Client: The target is an FAD-binding oxidoreductase from Pseudomonadota, possibly just one domain: RLYPQPEAVSAAVCNFPTLDAAVQSVIGIIQMGVPVARVEFMDAASVRSVNLHSKLTLRETPLLVFEFHGSPAGVQEQAETVQAITAEHGGMDFEWA

The starting minibinder is: RLSPAQAALAFVLRGAVEAIKSREPDRLRFDDLLRPAPGVPVPIEYRTYPDGSVTLSVTIEFDEDGEVRRITARFRRHSPDAFSFRIEQEL

A model of the two together, with the target as the first chain:
Amino acid sequence: RLYPQPEAVSAAVCNFPTLDAAVQSVIGIIQMGVPVARVEFMDAASVRSVNLHSKLTLRETPLLVFEFHGSPAGVQEQAETVQAITAEHGGMDFEWA
Amino acid sequence: RLSPAQAALAFVLRGAVEAIKSREPDRLRFDDLLRPAPGVPVPIEYRTYPDGSVTLSVTIEFDEDGEVRRITARFRRHSPDAFSFRIEQEL
């Protein structure tokens, strides 16, 4: 449940070579206690479906999408921690904004 | 540091992924997953649809310092080869 006026919202995406790599990243993020507001996972077939339906050109590998809420500093800290964890598990093309 | 609810979610996530990877979602052992940590209730909703798709929804609510917090996870298999999930944390 969100209070009516969140300070900052940011998103990140990261591709993975395998489903296992993406899942291990999510488990690591949860175990580290990172307060990520939302994590979405799509396997390659699901990404392909999104590309076709929404006319996008996402790389068709297992994909994680993250959403961060908090202060600007808090959002940056979450993104940096998540980036490090995904990289540890073989994450590729991490983009954050 | 890691709450019992977060530990239960990590455990349920591992079980759900293994079931989906085997392409046998009904092999997800709900009895094995319902009690991933002693004393933590984990309500689970499992649903099969006529088109063959499957969803598994998990909601964990807990009270921490007088404030109710919620973690939800929704797992979906859209077709034999298409798997996704979403985790939301209201911390």
């Amino acid at each position: 449940r969100l209070y009516p006026q969140p300070e900052a919202v940011s998103a990140a995406v990261c591709n993975f070579p395998t489903l296992d790599a993406a899942v291990q990243s999510v488990i690591g993020i949860i175990q580290m206690g990172v307060p990520v507001a939302r994590v979405e996972f799509m396997d390659a077939a699901s990404v392909r479906s999104v590309n076709l339906h929404s006319k996008l050109t996402l790389r068709e590998t297992p994909l994680l999408v993250f959403e961060f809420h908090g202060s600007p500093a808090g959002v940056q800290e979450q993104a940096e921690t998540v980036q490090a964890i995904t990289a540890e598990h073989g994450g590729m093309d991490f983009e954050w904004a | 540091r890691l709450s019992p609810a977060q530990a239960a979610l990590a455990f349920v996530l591992r079980g759900a992924v293994e079931a989906i990877k085997s392409r046998e979602p009904d092999r997800l052992r709900f009895d094995d997953l319902l009690r991933p940590a002693p004393g933590v209730p984990v309500p689970i909703e499992y649903r099969t649809y006529p088109d063959g798709s499957v969803t598994l929804s998990v909601t964990i609510e807990f009270d921490e310092d007088g404030e109710v917090r919620r973690i939800t996870a929704r797992f979906r298999r859209h077709s034999p080869d298409a798997f996704s999930f979403r985790i939301e944390q209201e911390l």

Consultant: All structures here are modelled, so every binding effect is a prediction rather than a measurement.

Client: What is your verdict on binder substitutions Val17Ala/Lys21Arg/Val42Ile/His78Asp: tighter, looser or the same?

Consultant: Looser, the prediction says. In the binder's helix, Ala17 still meets target Val23, but Arg21 loses lysine's salt bridge to target Asp20. Asp78 gives up a faint contact with target Ser46, and Ile42 stays off the interface. The lost bridge is only one possible cause.

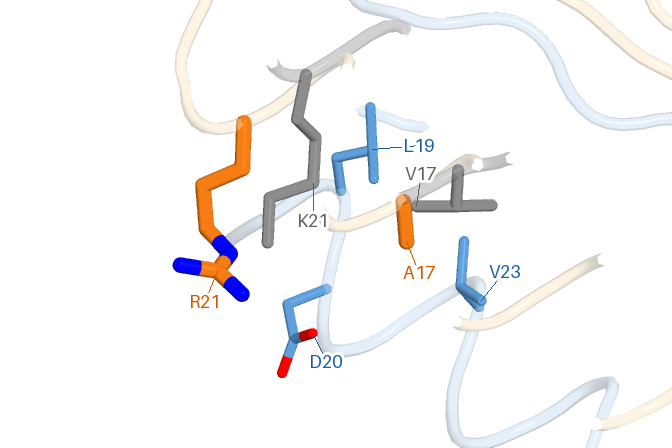
Val17Ala and Lys21Arg near target Leu19, Asp20 and Val23, with old side chains gray, new ones orange and target residues blue. Each close-up shows one of several predicted models, with close polar atoms joined by dashes; the discussion ignores those that don't recur across predictions.

Client: Does Ala82Trp/Phe83Leu/Ser84Val/Gln89Phe hold the target more tightly?

Consultant: Seemingly not; its predicted grip loosens greatly. The candidate cannot be placed reliably, so its contacts are unknown. These positions lie in or beside the binder's last strand, which pairs with a target strand. Phenylalanine cannot reproduce Gln89's side-chain hydrogen bonds to the backbone of target Val34 and Val36, which may contribute.

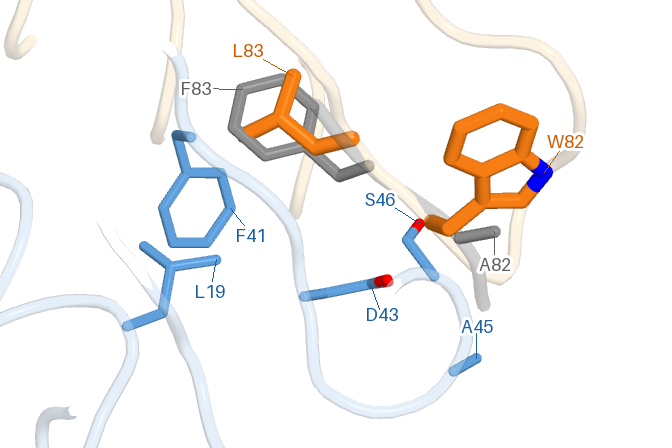
Phe83Leu and Ala82Trp with target Leu19, Phe41, Asp43, Ala45 and Ser46.

Client: Does Val17Leu/Ser84Leu/Phe85Ile/Glu90Phe gain or lose affinity?

Consultant: It loses a great deal of predicted affinity, and its placement is uncertain. Binder Phe85 normally rests against target Val26 and Phe41. Isoleucine may fill that hydrophobic space poorly, though the other substitutions could also matter.

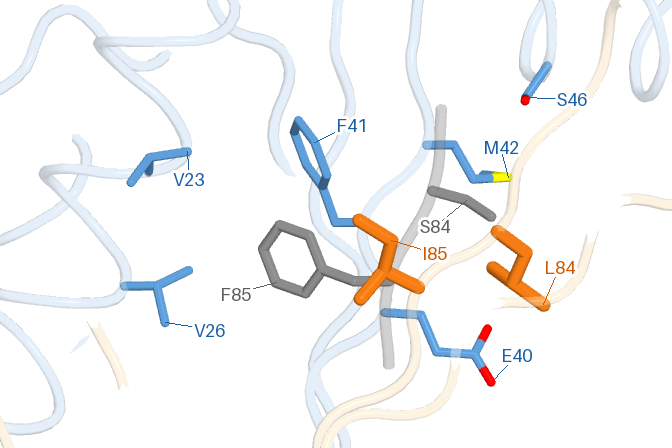
Phe85Ile and Ser84Leu with target Val23, Val26, Phe41 and Met42.

Client: Is His78Leu alone tighter, looser or the same?

Consultant: Looser in the model. This binder loop position stops grazing target Ser46, while binder Phe83 gains contact with target Leu19. Such small shifts do not explain the decline.

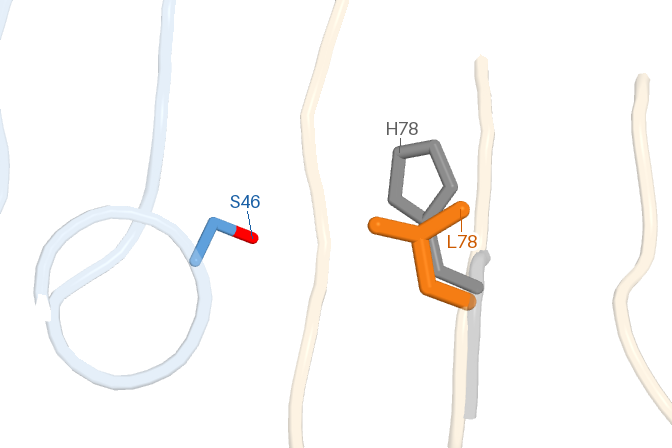
His78Leu with target Ser46.

Client: Does Gln6Arg/His78Leu/Glu88Asp grip more firmly?

Consultant: Apparently not; its predicted grip stays similar. Arg6, in the helix, lies against target Ile30, which glutamine only brushed. The shorter Asp88 keeps the salt bridge to target Arg38 with less packing. Leu78 again makes no lasting contact, so its companions may offset its cost.

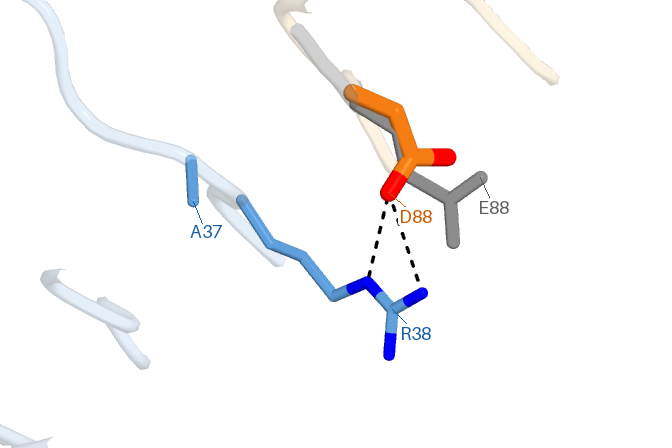
Glu88Asp with target Ala37 and Arg38.

Client: Tell me whether Gln6Arg/Ala82Gly/Ser84Met gains or loses affinity.

Consultant: Neither; predicted affinity is essentially unchanged. Arg6 again reaches target Ile30, and Gly82 skims the target as alanine did. Met84 keeps serine's contact with target Met42 and adds target Ser46, without net benefit.

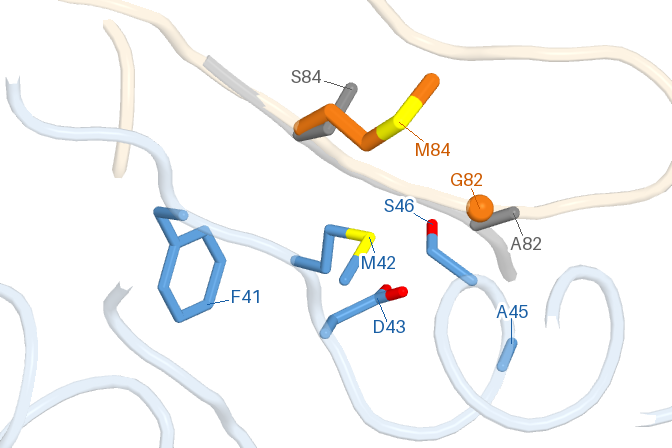
Ser84Met and Ala82Gly with target Met42, Asp43, Ala45 and Ser46.

Client: Your verdict on Leu9Trp/Glu88Tyr/Glu90Asp/Leu91Trp?

Consultant: Looser, as computed. Trp9 still meets target Ile30 and Asp90 stays clear, but uncharged Tyr88 forfeits the salt bridge to target Arg38. Trp91 loses leucine's contact with target Pro35, and binder Gln89 loses its hydrogen bond to target Val34. The end of the strand seems less well anchored.

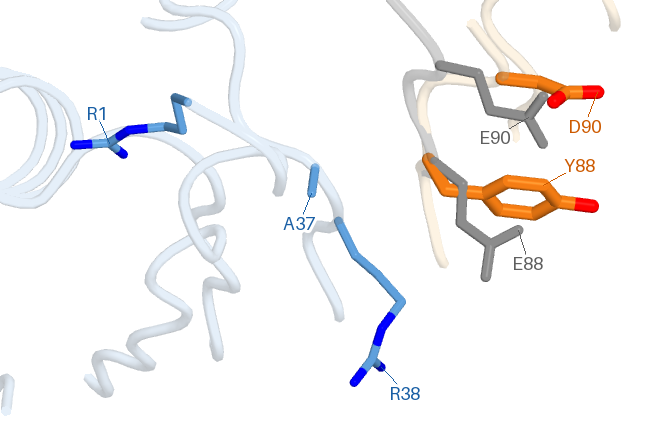
Glu88Tyr and Glu90Asp with target Arg1, Ala37 and Arg38.

Client: Does Glu67Arg hold on more tightly?

Consultant: Seemingly not; the modelled grip is similar. Neither side chain, on the binder's third strand, engages the target, which may be why reversing the charge matters little.

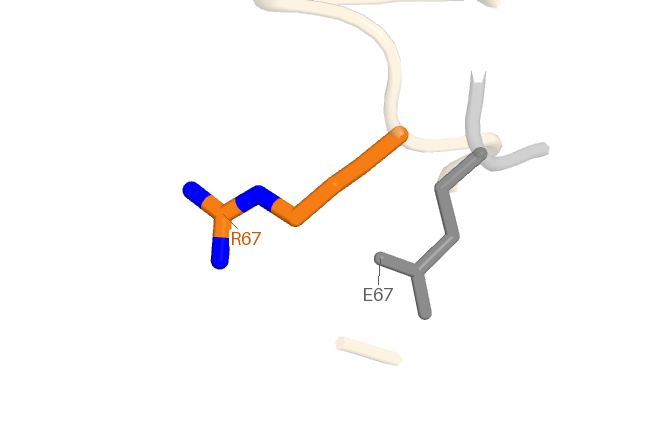
Glu67Arg, with no target residue close enough to show.

Client: Does Leu2Phe/Glu88Ala/Glu90Arg gain or lose affinity?

Consultant: It loses predicted affinity. Phe2 meets target Gln31 as leucine did, and Arg90 has no lasting contact. Ala88 cannot bridge to target Arg38. Both candidates lacking an acid at binder position 88 fare worse, suggesting the charge matters, though neither isolates it.

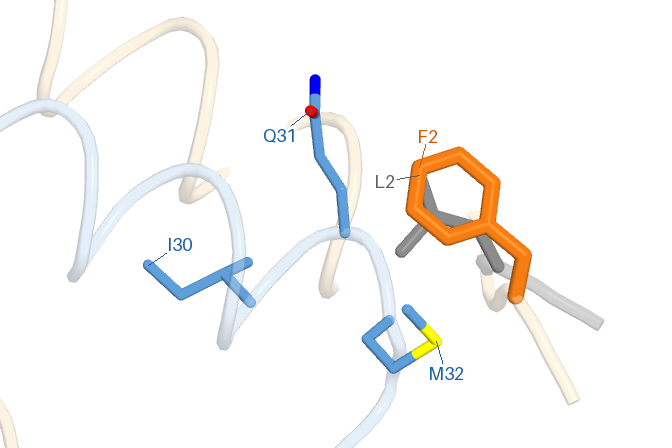
Leu2Phe with target Ile30, Gln31 and Met32.

Client: Tighter, looser or the same for Leu2Asn/Ala10Met/Lys21Leu/Ala82Leu?

Consultant: Much looser, by prediction. Asn2 still meets target Gln31, Met10 reaches target Ile27 and Gln31, and Leu82 lies against target Ala45 and Ser46. However, Leu21 trades the salt bridge to target Asp20 for contact with target Leu19, and binder Leu91 leaves target Pro35. Added hydrophobic contact does not guarantee a better fit.

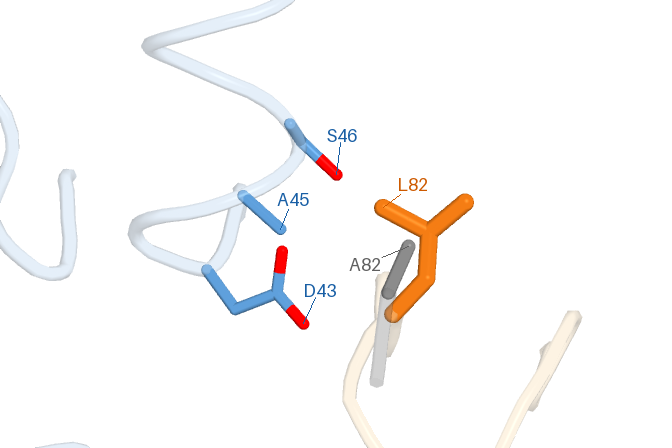
Ala82Leu with target Asp43, Ala45 and Ser46.

Client: Does Ser57Thr/Ala82Gly/Glu88Asp/Glu90Asp hold the target more firmly?

Consultant: Seemingly yes, in the model, and it becomes the current lead. Asp88 preserves the bridge to target Arg38, while Thr57 and Asp90 stay off the interface. Binder Asp81 now meets target Ala45, perhaps because the neighbouring Gly82 lets the loop adjust. Gly82 and Asp88 each appeared earlier without a net gain, so the credit belongs to the combination.

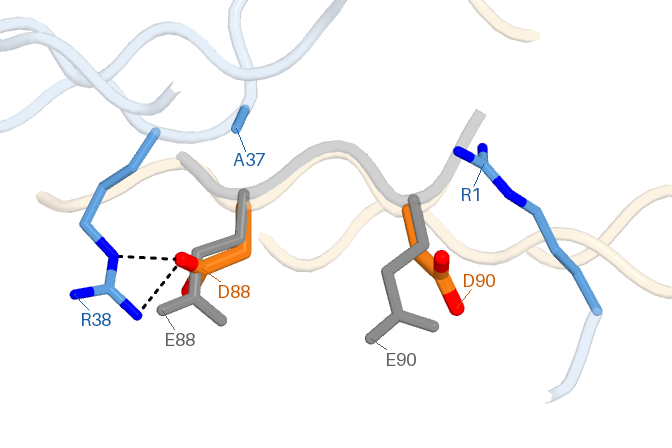
Glu88Asp and Glu90Asp with target Arg1, Ala37 and Arg38.

Client: On that lead, does Leu2His/Phe83Val/Arg86Leu/Leu91Tyr gain or lose affinity?

Consultant: It loses affinity in the prediction. His2 adds a hydrogen bond to target Gln31's backbone, and Tyr91 still meets target Pro35. Val83 keeps its backbone bonds but no longer reaches target Leu19 or Phe41. Leu86 removes a like-charge encounter with target Arg38, but also the salt bridge to target Glu40. These losses may outweigh the gains.

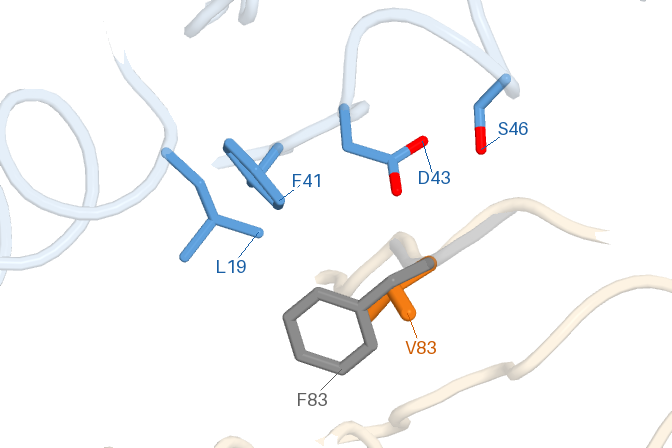
Phe83Val with target Leu19, Phe41, Asp43 and Ser46.

Client: What is the verdict on Ala10Ile?

Consultant: Tighter, as predicted, making this the current lead. Alanine scarcely reached target Ile30, whereas isoleucine nestles against target Ile27 and Ile30. Binder Leu13 shifts from target Ile27 to Val23. This lone substitution suggests that a larger hydrophobic side chain fills spare room between the helices.

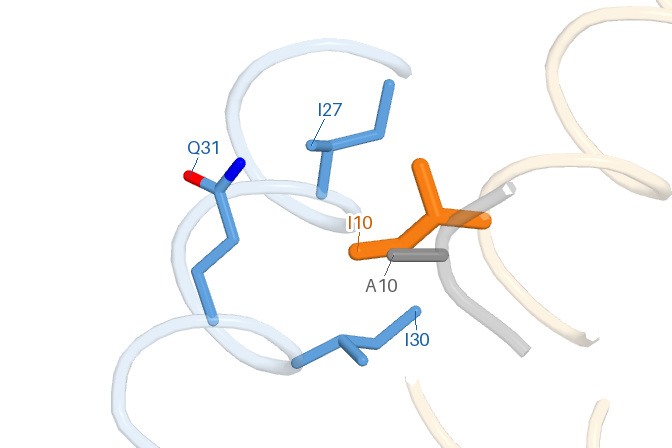
Ala10Ile with target Ile27, Ile30 and Gln31.

Client: Does Leu13Tyr/Arg14Trp/Arg86Glu/Ile87Glu hold on better?

Consultant: Seemingly not; the computed grip is far looser, with no dependable placement. In the current lead, Leu13 meets target Val23 and Val26, and Arg14 meets target Ile27, so large rings might crowd the helices. Glu86 could repel target Glu40, and Glu87 puts a charge where the backbone pairs with target Val39. These explanations remain guesses.

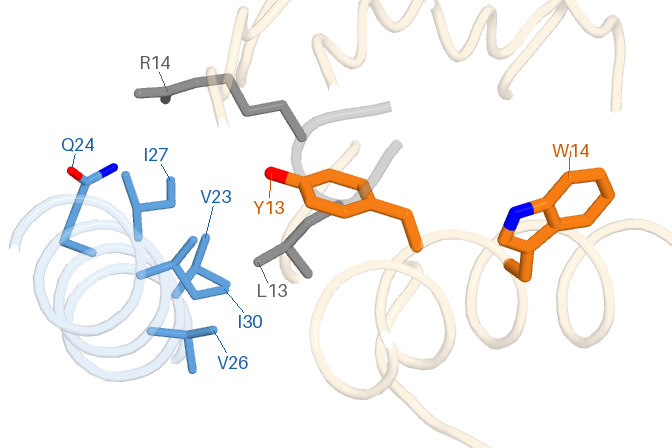
Leu13Tyr and Arg14Trp with target Val23, Val26, Ile27 and Ile30.

Client: Does Gln6Arg alone gain or lose affinity?

Consultant: Neither; predicted affinity holds steady. Arginine keeps contact with target Ile30 and adds target Gly33, but loses glutamine's hydrogen bond to the Ile30 backbone. Binder Gln89 gains a bond to target Val34, while binder Leu2 leaves target Gln31. The exchanges appear to balance.

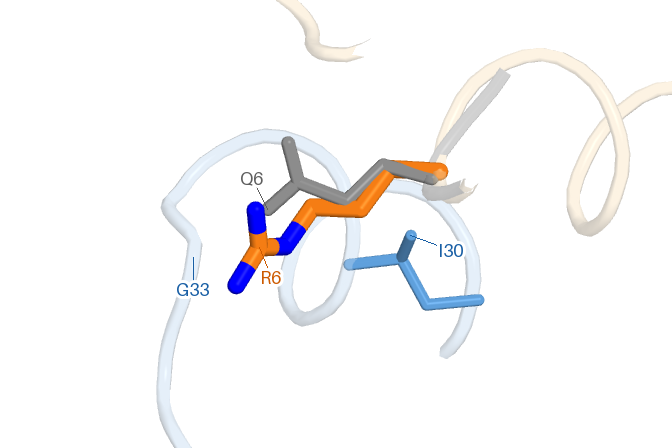
Gln6Arg with target Ile30 and Gly33.

Client: Is Phe83Leu tighter, looser or the same?

Consultant: About the same in the model. Leucine drops target Leu19 but still meets target Phe41 and keeps the hydrogen bonds to target Asp43 and Ser46, so a ring seems optional. Binder Lys21's bridge to target Asp20 also disappears, suggesting it is not essential.

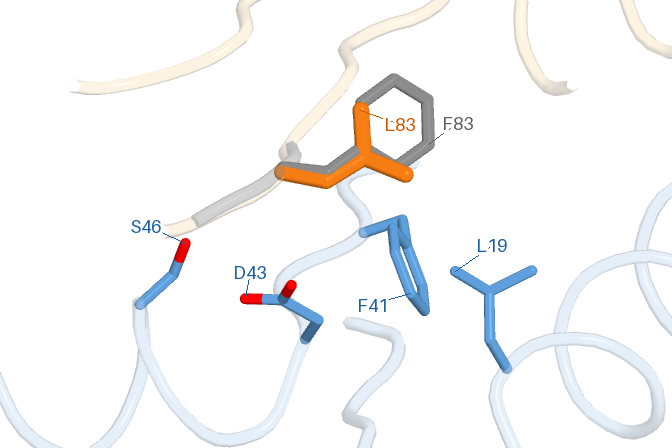
Phe83Leu with target Leu19, Phe41, Asp43 and Ser46.

Client: Does Glu24Asp/Pro43Lys/Val54Arg grip more tightly?

Consultant: Apparently yes; it is predicted to bind better and becomes the current lead. These binder positions, in a loop and the first two strands, make no lasting target contact before or after. The contacts therefore leave the gain unexplained.

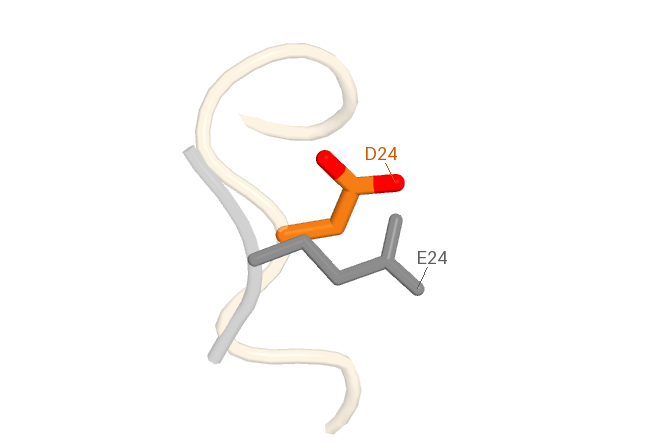
Glu24Asp, with no target residue close enough to show.

Client: Tell me whether Gln6Leu/Leu13Tyr/Gly82Arg/Ser84Ala gains or loses affinity.

Consultant: It loses predicted affinity heavily and cannot be positioned reliably. Tyrosine again replaces the leucine facing target Val23 and Val26, strengthening the suspicion of crowding without proving it. Arg82 also adds bulk to the loop beside target Ala45.

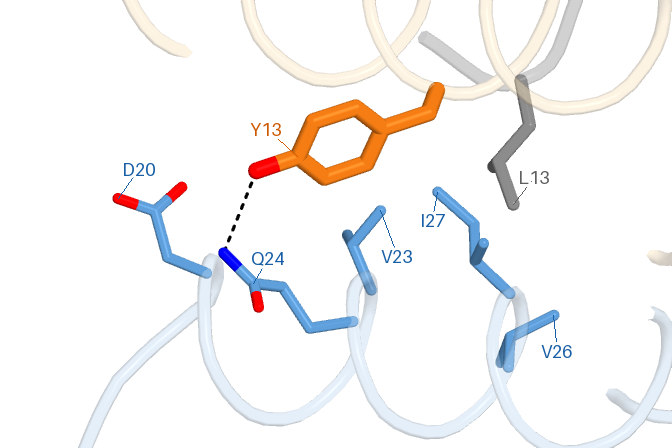
Leu13Tyr with target Val23, Val26 and Ile27.

Client: Your verdict on Leu9Thr/Phe83Leu/Phe85Tyr?

Consultant: Far looser, as modelled. Thr9 only grazes target Ile30, Leu83 loses target Leu19 and Phe41, and Tyr85 keeps target Phe41 but loses target Val26. The backbone bonds at binder positions 83 and 85 persist. Since Phe83Leu alone was tolerated, the added polar groups at 9 and 85 plausibly disrupt hydrophobic packing.

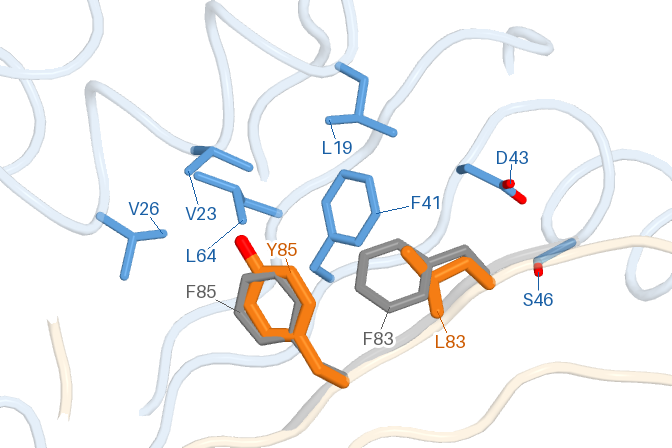
Phe83Leu and Phe85Tyr with target Leu19, Val26, Phe41 and Asp43.

Client: Which design is best overall?

Consultant: The one carrying Ala10Ile/Glu24Asp/Pro43Lys/Val54Arg/Ser57Thr/Ala82Gly/Glu88Asp/Glu90Asp. It is predicted to bind far better than the starting design, with a confidently modelled interface.

Its sequence is: RLSPAQAALIFVLRGAVEAIKSRDPDRLRFDDLLRPAPGVPVKIEYRTYPDGSRTLTVTIEFDEDGEVRRITARFRRHSPDGFSFRIDQDL

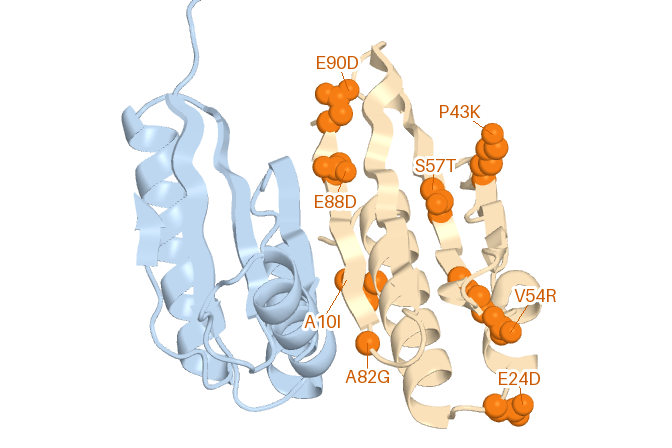
The final complex, with the target pale blue, the binder pale orange and side chains that differ from the start as orange spheres.

Client: What does this target want from a binder?

Consultant: The predictions favor a helix and a strand working together. In the binder's helix, Leu9, Ile10, Leu13 and Val17 cover the hydrophobic face formed by target Val23, Val26, Ile27 and Ile30. Isoleucine at position 10 has the clearest individual support. Gln6 and Arg14 add packing, and Lys21 offers an apparently optional bridge to target Asp20.

Along the binder's strand, positions 83, 85, 87 and 89 pair through their backbones with target Asp43, Phe41, Val39 and Ala37. The predictions favor phenylalanine or leucine at 83, phenylalanine at 85, an acid at 88 for target Arg38, glutamine at 89 for the target's backbone, and leucine at 91 beside target Pro35.

They lean against bulky residues at binder positions 13 and 82, polar ones at 9 and 85, and removing the acid at 88, although those warnings all come from combined substitutions.